# Interface mutations in a minibinder against an MxaD family protein

The target is an MxaD family protein from Pseudomonadota.

Target sequence: MFNIYIEQMIARPIEEVFELLADHGAYSTFRGIKRSKLLEQGQSEKNGLGALRYLDLGIVNFDERITCFERPHRLDYKIERSAPLPFNHQLGSIKLEDADGHTKVTWVSKGTITIPLLGKLYFDKKFQTQGEKGFSSLLKQIERAESQ

Starting binder sequence: SEEELRRLMIESMKAPVAMLRRAKGDERLARRIEENARRIGLRVRNAEEVLEVLEALLRGEEPLPPPSVLADLASFLISVFDDDDDIWFGGNNN

Co-folded model of the target and the binder:
Amino acid sequence: MFNIYIEQMIARPIEEVFELLADHGAYSTFRGIKRSKLLEQGQSEKNGLGALRYLDLGIVNFDERITCFERPHRLDYKIERSAPLPFNHQLGSIKLEDADGHTKVTWVSKGTITIPLLGKLYFDKKFQTQGEKGFSSLLKQIERAESQ
Amino acid sequence: SEEELRRLMIESMKAPVAMLRRAKGDERLARRIEENARRIGLRVRNAEEVLEVLEALLRGEEPLPPPSVLADLASFLISVFDDDDDIWFGGNNN
């Protein structure tokens, strides 16, 4: 089982950080995301609860359902489809807290890579390590994003 | 049984090989595939030939090798993934 967990302070207002994280169709502007697309709109707003996003990282791609959307504090999601890696994903959760005009981000993702033999022996641990680095990198890119 | 172990090992390699196929256009990854293939004694010209040989094995187009050879192939795949953080992502992860 992988258990990704990071906490990171971002020198940017909470509303700006949330809107960048919630802009599902624009994720391909970040390094490491080759393609992104909003496959289904949310129930009340385009990027909100019930939205389905497609993210292609090159070696893997995902369809992720937005399962909690509380602007500007919380965005949860769950993998519904992945290829070629098989995932049993429990949850993804991004929590934001205002810290004197900065943003404290807590990002959690839990699951299992269900490759026979190699899932437990290698891929769960490797994905956890790389996922934490990838989440941290994306947050650094959000911190540096141009206000446009 | 040995046959069951070999089939399980084959099944375990399908997703990793598919990941490499998706990313093979990366020149750095291609060189690493070639270097690691040579390290385990594969006589191949380039990364494309490595992937073609592995894909043929995984499709059952060749007799199943002994478990020791399959273990060497699995180790090769892990070594390719273990060497380069950039092939995994520079971005969002689930």

All structures and binding effects described here are computed predictions, not measurements.

## Helix 1, the C-terminal loop and outlying positions

Mutant 1 introduces Pro16→Tyr and Asn94→Arg into the starting binder, the initial template, and predicted affinity decreases sharply. No reliable bound structure emerges. Pro16, in helix 1, lies against target Ile115 and Phe123, whereas terminal Asn94 has no stable partner. Tyrosine may be too bulky for that hydrophobic patch, although the two effects cannot be separated.

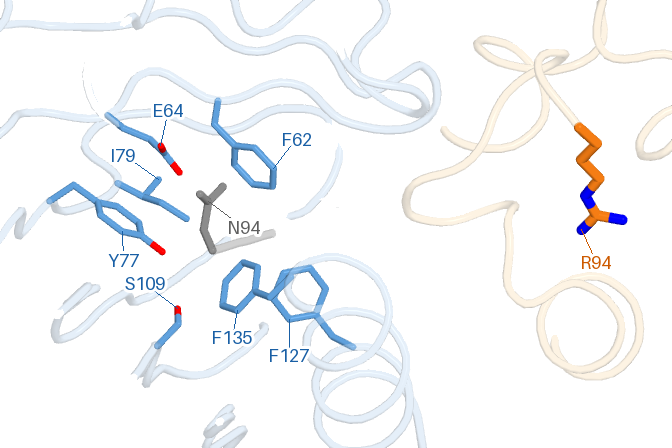
Asn94→Arg laid onto the template's pose near target Phe62, Glu64 and Phe127, with the old side chain gray, the new one orange and target residues blue. The close-ups each come from a single predicted structure, whose polar contacts are dashed; the text counts only contacts that most of the models share.

With Ala23→Val and Leu58→Val, predicted affinity increases, and mutant 2 becomes the template. In helix 1, Ala23 only grazes target Ile59, while the larger valine packs against it, plausibly improving hydrophobic burial. Binder Met19 also trades target Val60 for Phe123. Binder position 58, in helix 3, stays off the interface but could contribute indirectly.

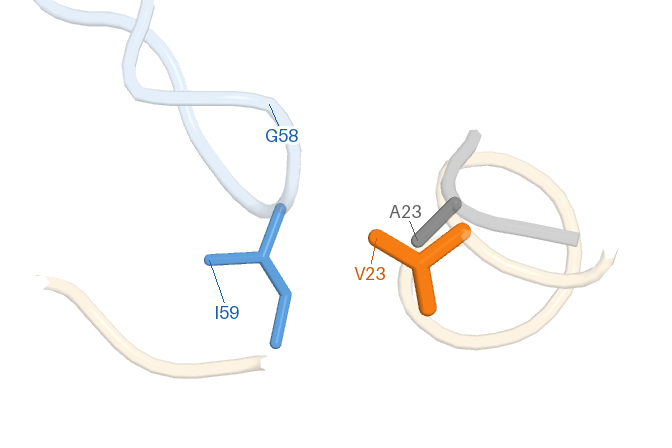
Ala23→Val beside target Gly58 and Ile59.

Mutant 3 combines Leu8→Arg with Phe81→Val and shows a large decrease in predicted affinity. The complex can no longer be modelled with confidence. In the template, Leu8 of helix 1 covers target Pro116 and Leu117, and Phe81 of helix 4 meets target Ile59, Tyr122 and Phe123. Either the added charge or the lost ring could spoil this largely nonpolar packing.

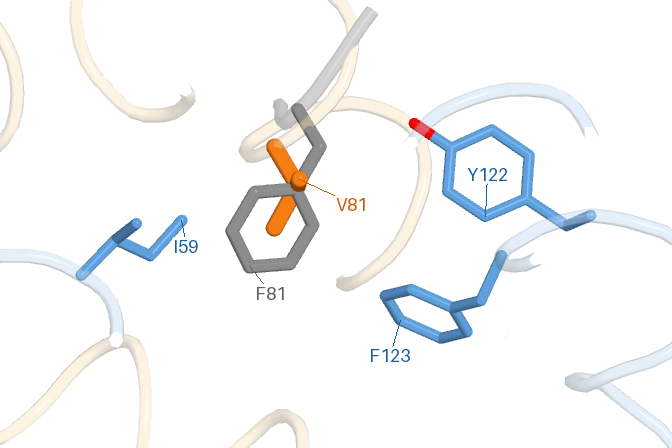
Phe81→Val with target Ile59, Tyr122 and Phe123.

Lys24→Leu, in a loop, and Asp72→Ser, in helix 4, together increase predicted affinity, so mutant 4 is the new template. Neither position engages the target consistently before or after, and the contacts leave the gain unexplained.

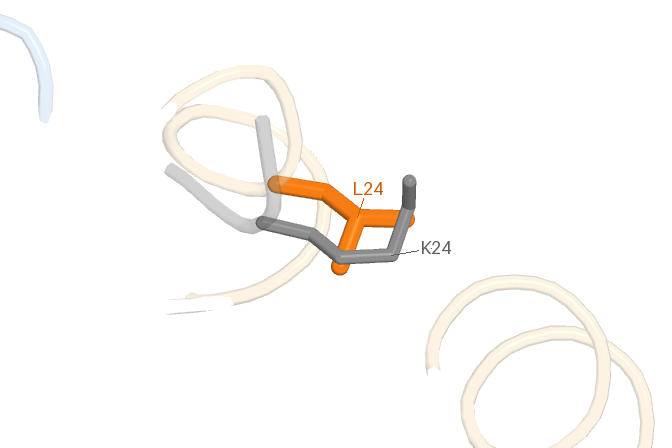
Lys24→Leu, with no target residue near enough to draw.

Mutant 5 carries the loop mutations Ile87→Gln and Asn93→His, and predicted affinity decreases. Ile87 rests on target Ile59, but the polar glutamine merely brushes target Gln130. Binder Asp85 also loses its salt bridge to target Lys126 and hydrogen bond to Gln130. New backbone hydrogen bonds from the loop to Gln130 apparently do not compensate. Position 93 has no stable partner in either form.

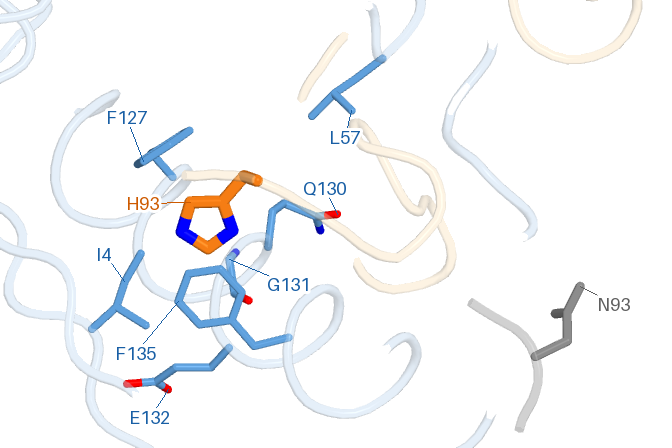
Asn93→His near target Phe127, Gln130 and Gly131, with the old binder laid onto the new pose.

## The hydrophobic face and its polar rim

Predicted affinity decreases steeply in mutant 6, which pairs Glu11→Asp with Ile78→Glu. In helix 1, the shorter aspartate scarcely reaches target Pro116. In helix 4, Ile78 packs against target Tyr122 and Phe123, while glutamate makes only glancing contact with target Gly119 and Tyr122. A carboxylate is probably a poor substitute beside these aromatic rings.

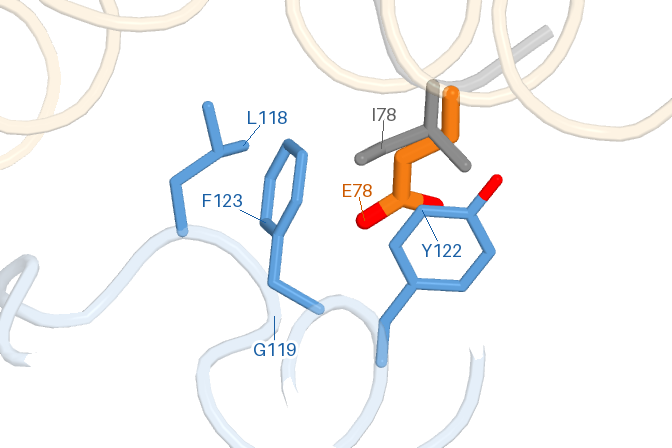
Ile78→Glu with target Leu118, Gly119, Tyr122 and Phe123.

Ala15→Ile alone, in mutant 7, greatly decreases predicted affinity. Alanine touches target Ile115, and isoleucine additionally reaches target Pro84, Leu85 and Pro86, while binder Leu8 loses target Pro116. The branched side chain may crowd a tight site and disturb the seating of helix 1, so more contact need not mean a better fit.

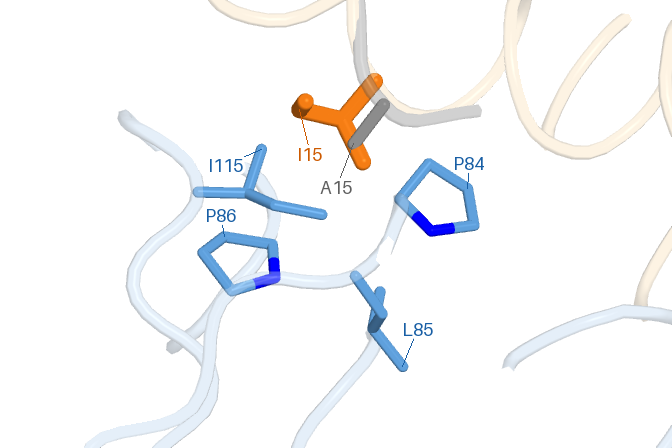
Ala15→Ile among target Pro84, Leu85, Pro86 and Ile115.

For mutant 8, Arg22→Thr with Phe81→Trp, predicted affinity decreases. Arg22, in helix 1, forms a salt bridge with target Asp56 and a hydrogen bond to the target Gly58 backbone; short, uncharged threonine keeps neither. Trp81 retains target Tyr122 and Phe123 and hydrogen-bonds to the tyrosine, but loses target Ile59. Either mutation could account for the decline.

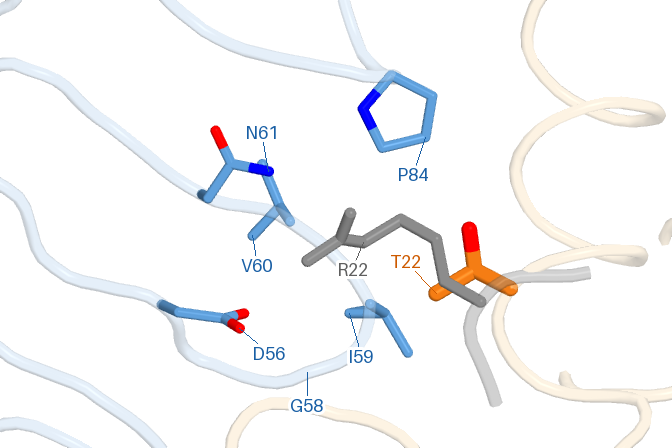
Arg22→Thr near target Asp56, Gly58, Ile59 and Pro84.

Mutant 9 contains Ala18→Leu and Asp85→Trp, which decrease predicted affinity. In helix 1, Leu18 touches target Pro84 just as alanine does. In the loop, tryptophan gives up the aspartate's salt bridges to target Lys126 and Lys133, instead hydrogen-bonding to target Tyr122 and lying against Phe123, Lys126 and Gln130. Binder Phe81 loses both aromatic partners, suggesting that the new ring competes for its site.

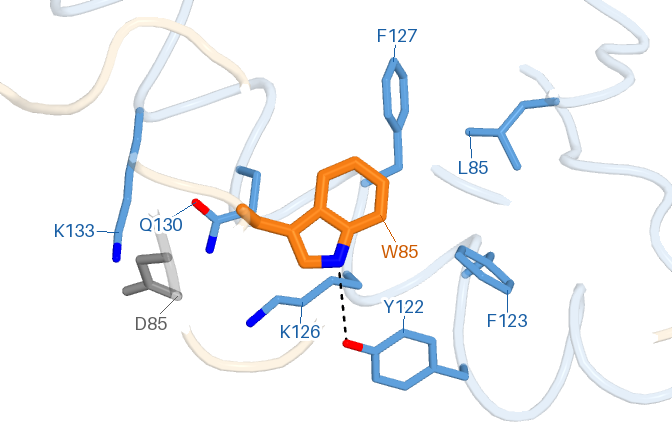
Asp85→Trp with target Tyr122, Phe123, Lys126, Gln130 and Lys133.

Leu8→Val and Glu11→Asp leave predicted affinity essentially unchanged in mutant 10, and the template stays. Val8 keeps target Leu117, although both shortened side chains draw back from target Pro116. This edge of the interface seems forgiving, and the tolerance of Asp11 points to Ile78→Glu as the main liability in mutant 6.

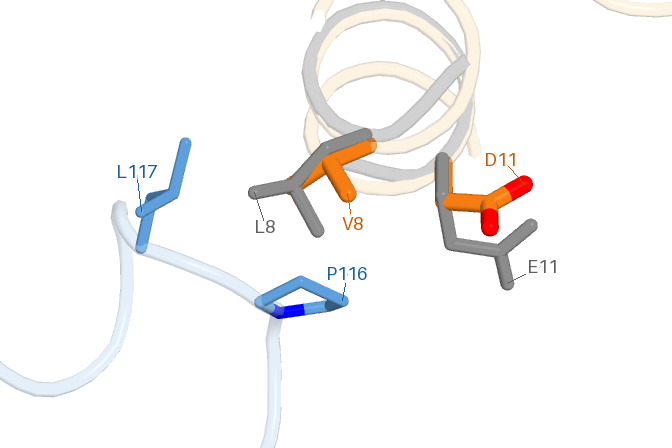
Leu8→Val and Glu11→Asp beside target Pro116 and Leu117.

A large decrease in predicted affinity follows Phe81→Leu and Ile87→His in mutant 11. Leu81 retains target Phe123 but not Ile59 or Tyr122, and His87 meets target Lys133 instead of Ile59. Binder Asp85 loses its salt bridges and hydrogen bond. As in mutant 5, replacing Ile87 accompanies a rearranged loop, suggesting that the isoleucine helps position it.

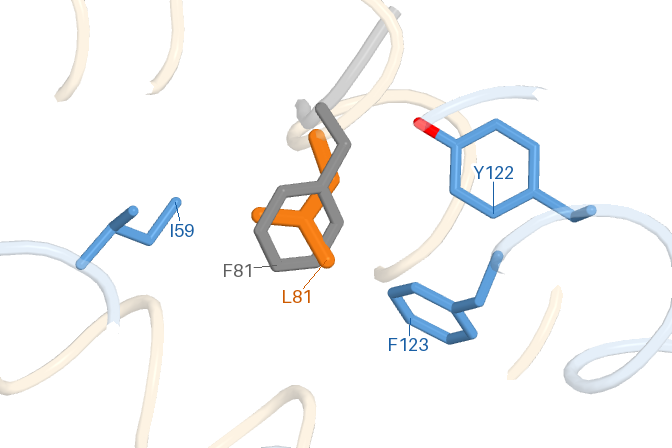
Phe81→Leu with target Ile59, Tyr122 and Phe123.

## Helix 4 and the loop that follows it

Mutant 12 has the single mutation Ala74→Ile; predicted affinity increases, and it becomes the template. Alanine makes no lasting contact from this helix 4 position, whereas isoleucine reaches target Leu118. Covering that hydrophobic side chain appears to outweigh the loss of contact between binder Ile78 and target Phe123.

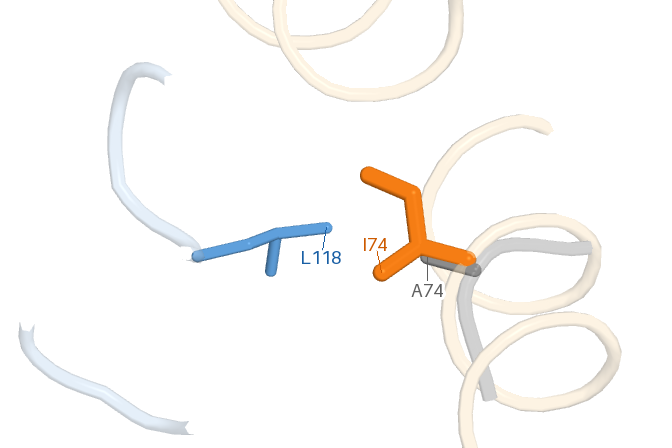
Ala74→Ile next to target Leu118.

Ile74→Phe and Ile78→Phe, combined in mutant 13, decrease predicted affinity. Both rings touch target Leu118, and Phe78 keeps target Tyr122. However, binder Glu11 loses target Pro116 and binder Pro16 loses target Ile115, hinting that the added bulk on helix 4 shifts helix 1.

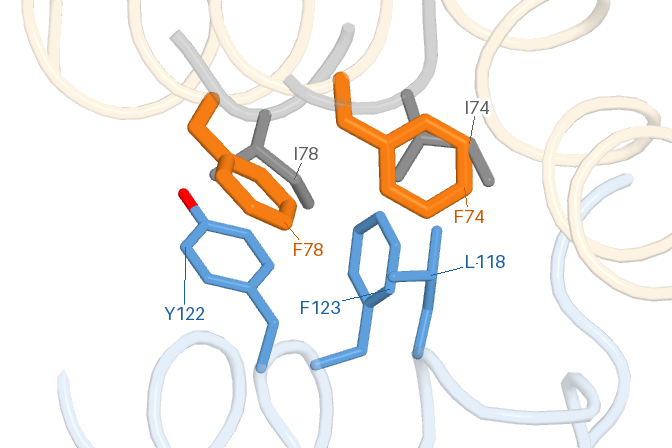
Ile74→Phe and Ile78→Phe with target Leu118, Tyr122 and Phe123.

Predicted affinity holds about level with Glu52→Asp and Ile78→Val, and mutant 14 is not carried forward. Position 52, in helix 3, is off the interface. Valine preserves the contact with target Tyr122, suggesting that a compact aliphatic side chain suffices.

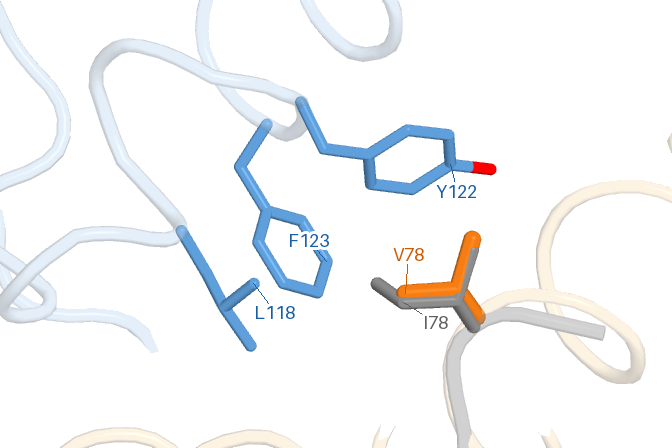
Ile78→Val with target Leu118, Tyr122 and Phe123.

In mutant 15, Leu70→Ala in helix 4 and Asp84→Ser in the loop increase predicted affinity, giving a new template. Neither position has a steady target partner, so the effect is presumably indirect. Binder Met19 regains target Val60, binder Val23 reaches target Gly58, and binder Phe81 gains a backbone hydrogen bond with target Lys126 while losing Ile59.

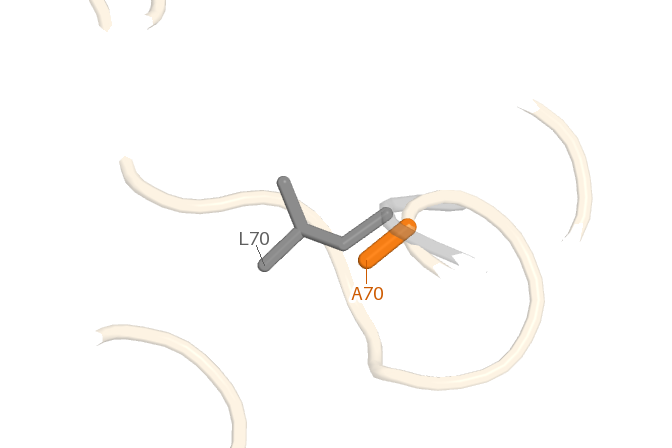
Leu70→Ala, with no target residue within drawing range.

Mutant 16 joins Phe81→Met to Trp88→Leu, and predicted affinity decreases. Methionine keeps target Tyr122 and Phe123 but not the backbone hydrogen bond with Lys126. From the loop, Trp88 spans target Ile59, Phe123, Lys126 and Gln130, whereas leucine reaches only Ile59. The reduced coverage is a likely contributor.

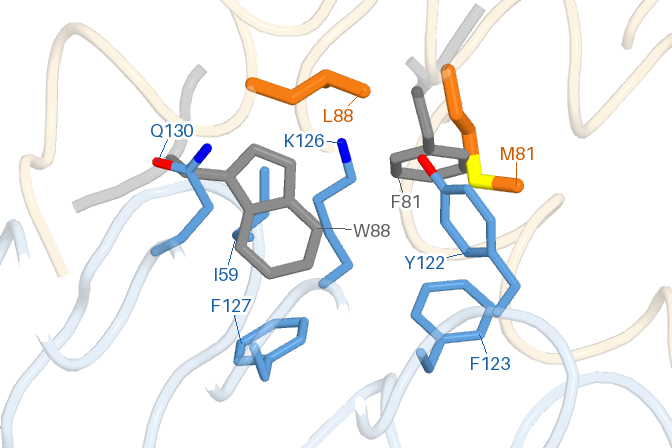
Phe81→Met and Trp88→Leu with target Ile59, Tyr122, Phe123, Lys126 and Gln130.

Trp88→Tyr with Asn93→Gln decreases predicted affinity in mutant 17. Tyrosine keeps the tryptophan's other partners but misses target Phe123, and Gln93 loosens the contact that Asn93 now makes with target Arg31. Binder Asp85 also loses its salt bridge to target Lys133. Together with mutant 16, this suggests that the full indole ring matters, though it is never replaced alone.

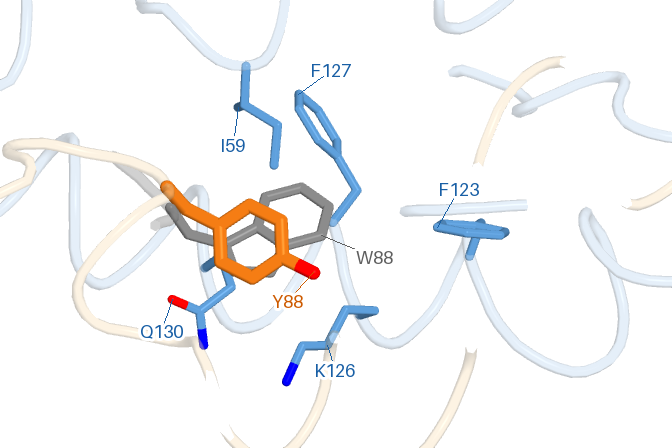
Trp88→Tyr with target Ile59, Phe123, Lys126 and Gln130.

Mutant 18 carries only Asp85→Tyr, and its predicted affinity decreases. Tyrosine lies against target Lys133 but forfeits the salt bridges to Lys126 and Lys133 and the hydrogen bond to Gln130. Consistent with mutant 9, this basic patch seems to prefer a carboxylate to an aromatic ring.

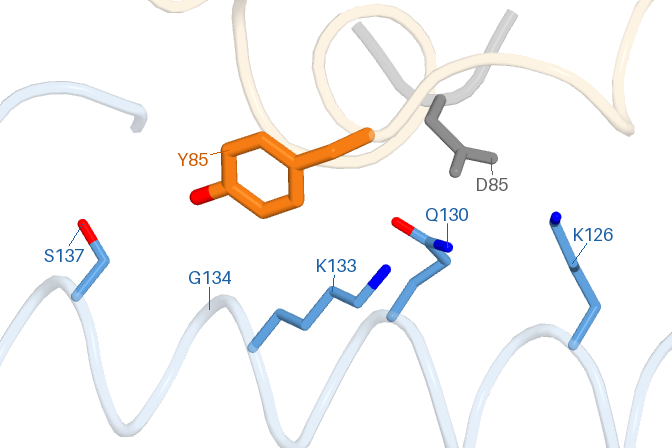
Asp85→Tyr near target Lys126, Gln130 and Lys133.

## The assembled interface

Mutant 15 is the best design overall, with a confidently modelled interface and a large increase in predicted affinity over the start. It carries Ala23→Val, Lys24→Leu, Leu58→Val, Leu70→Ala, Asp72→Ser, Ala74→Ile and Asp84→Ser.

Final binder sequence: SEEELRRLMIESMKAPVAMLRRVLGDERLARRIEENARRIGLRVRNAEEVLEVLEALVRGEEPLPPPSVAASLISFLISVFDDSDDIWFGGNNN

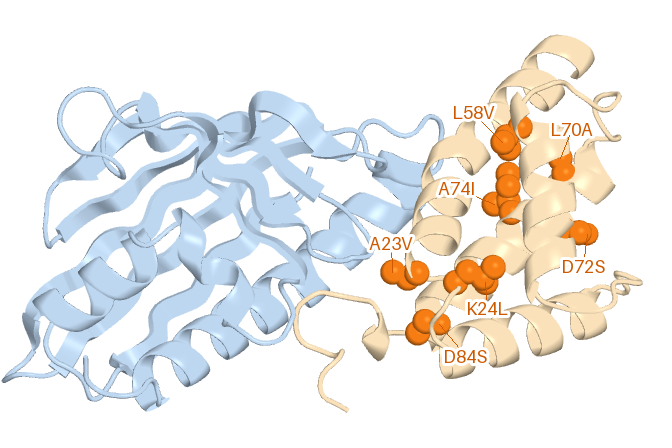
The final complex, with the target pale blue, the binder pale orange and side chains that differ from the start as orange spheres.

The predictions favor a closely fitted hydrophobic face. On binder helix 1, this means small residues at positions 15 and 16 against target Ile115, Met19 among target Ile59, Val60, Leu85 and Phe123, valine at 23 against Ile59, and an aliphatic residue at 8 beside Leu117. On helix 4, they favor isoleucine at 74 for target Leu118, isoleucine or valine at 78 for Tyr122, and phenylalanine at 81 for Tyr122 and Phe123. In the loop, binder Ile87, Trp88 and Phe89 cover the target surface from Leu57 and Ile59 to Phe123 and Phe127.

At the rim, the models favor complementary charges: binder Arg22 for target Asp56, binder Asp82 for target Lys126, and binder Asp85 for target Lys126 and Lys133. Met19, Asp82 and Phe89 are never mutated, and most other preferences rest on paired mutations; only positions 15, 74 and 85 are tested singly.

The predictions argue against added bulk at binder positions 15 and 16, paired aromatic rings at 74 and 78, charge at 8 or 78, polar residues at 87, smaller side chains at 81 or 88, and trading the rim's salt bridges for extra packing.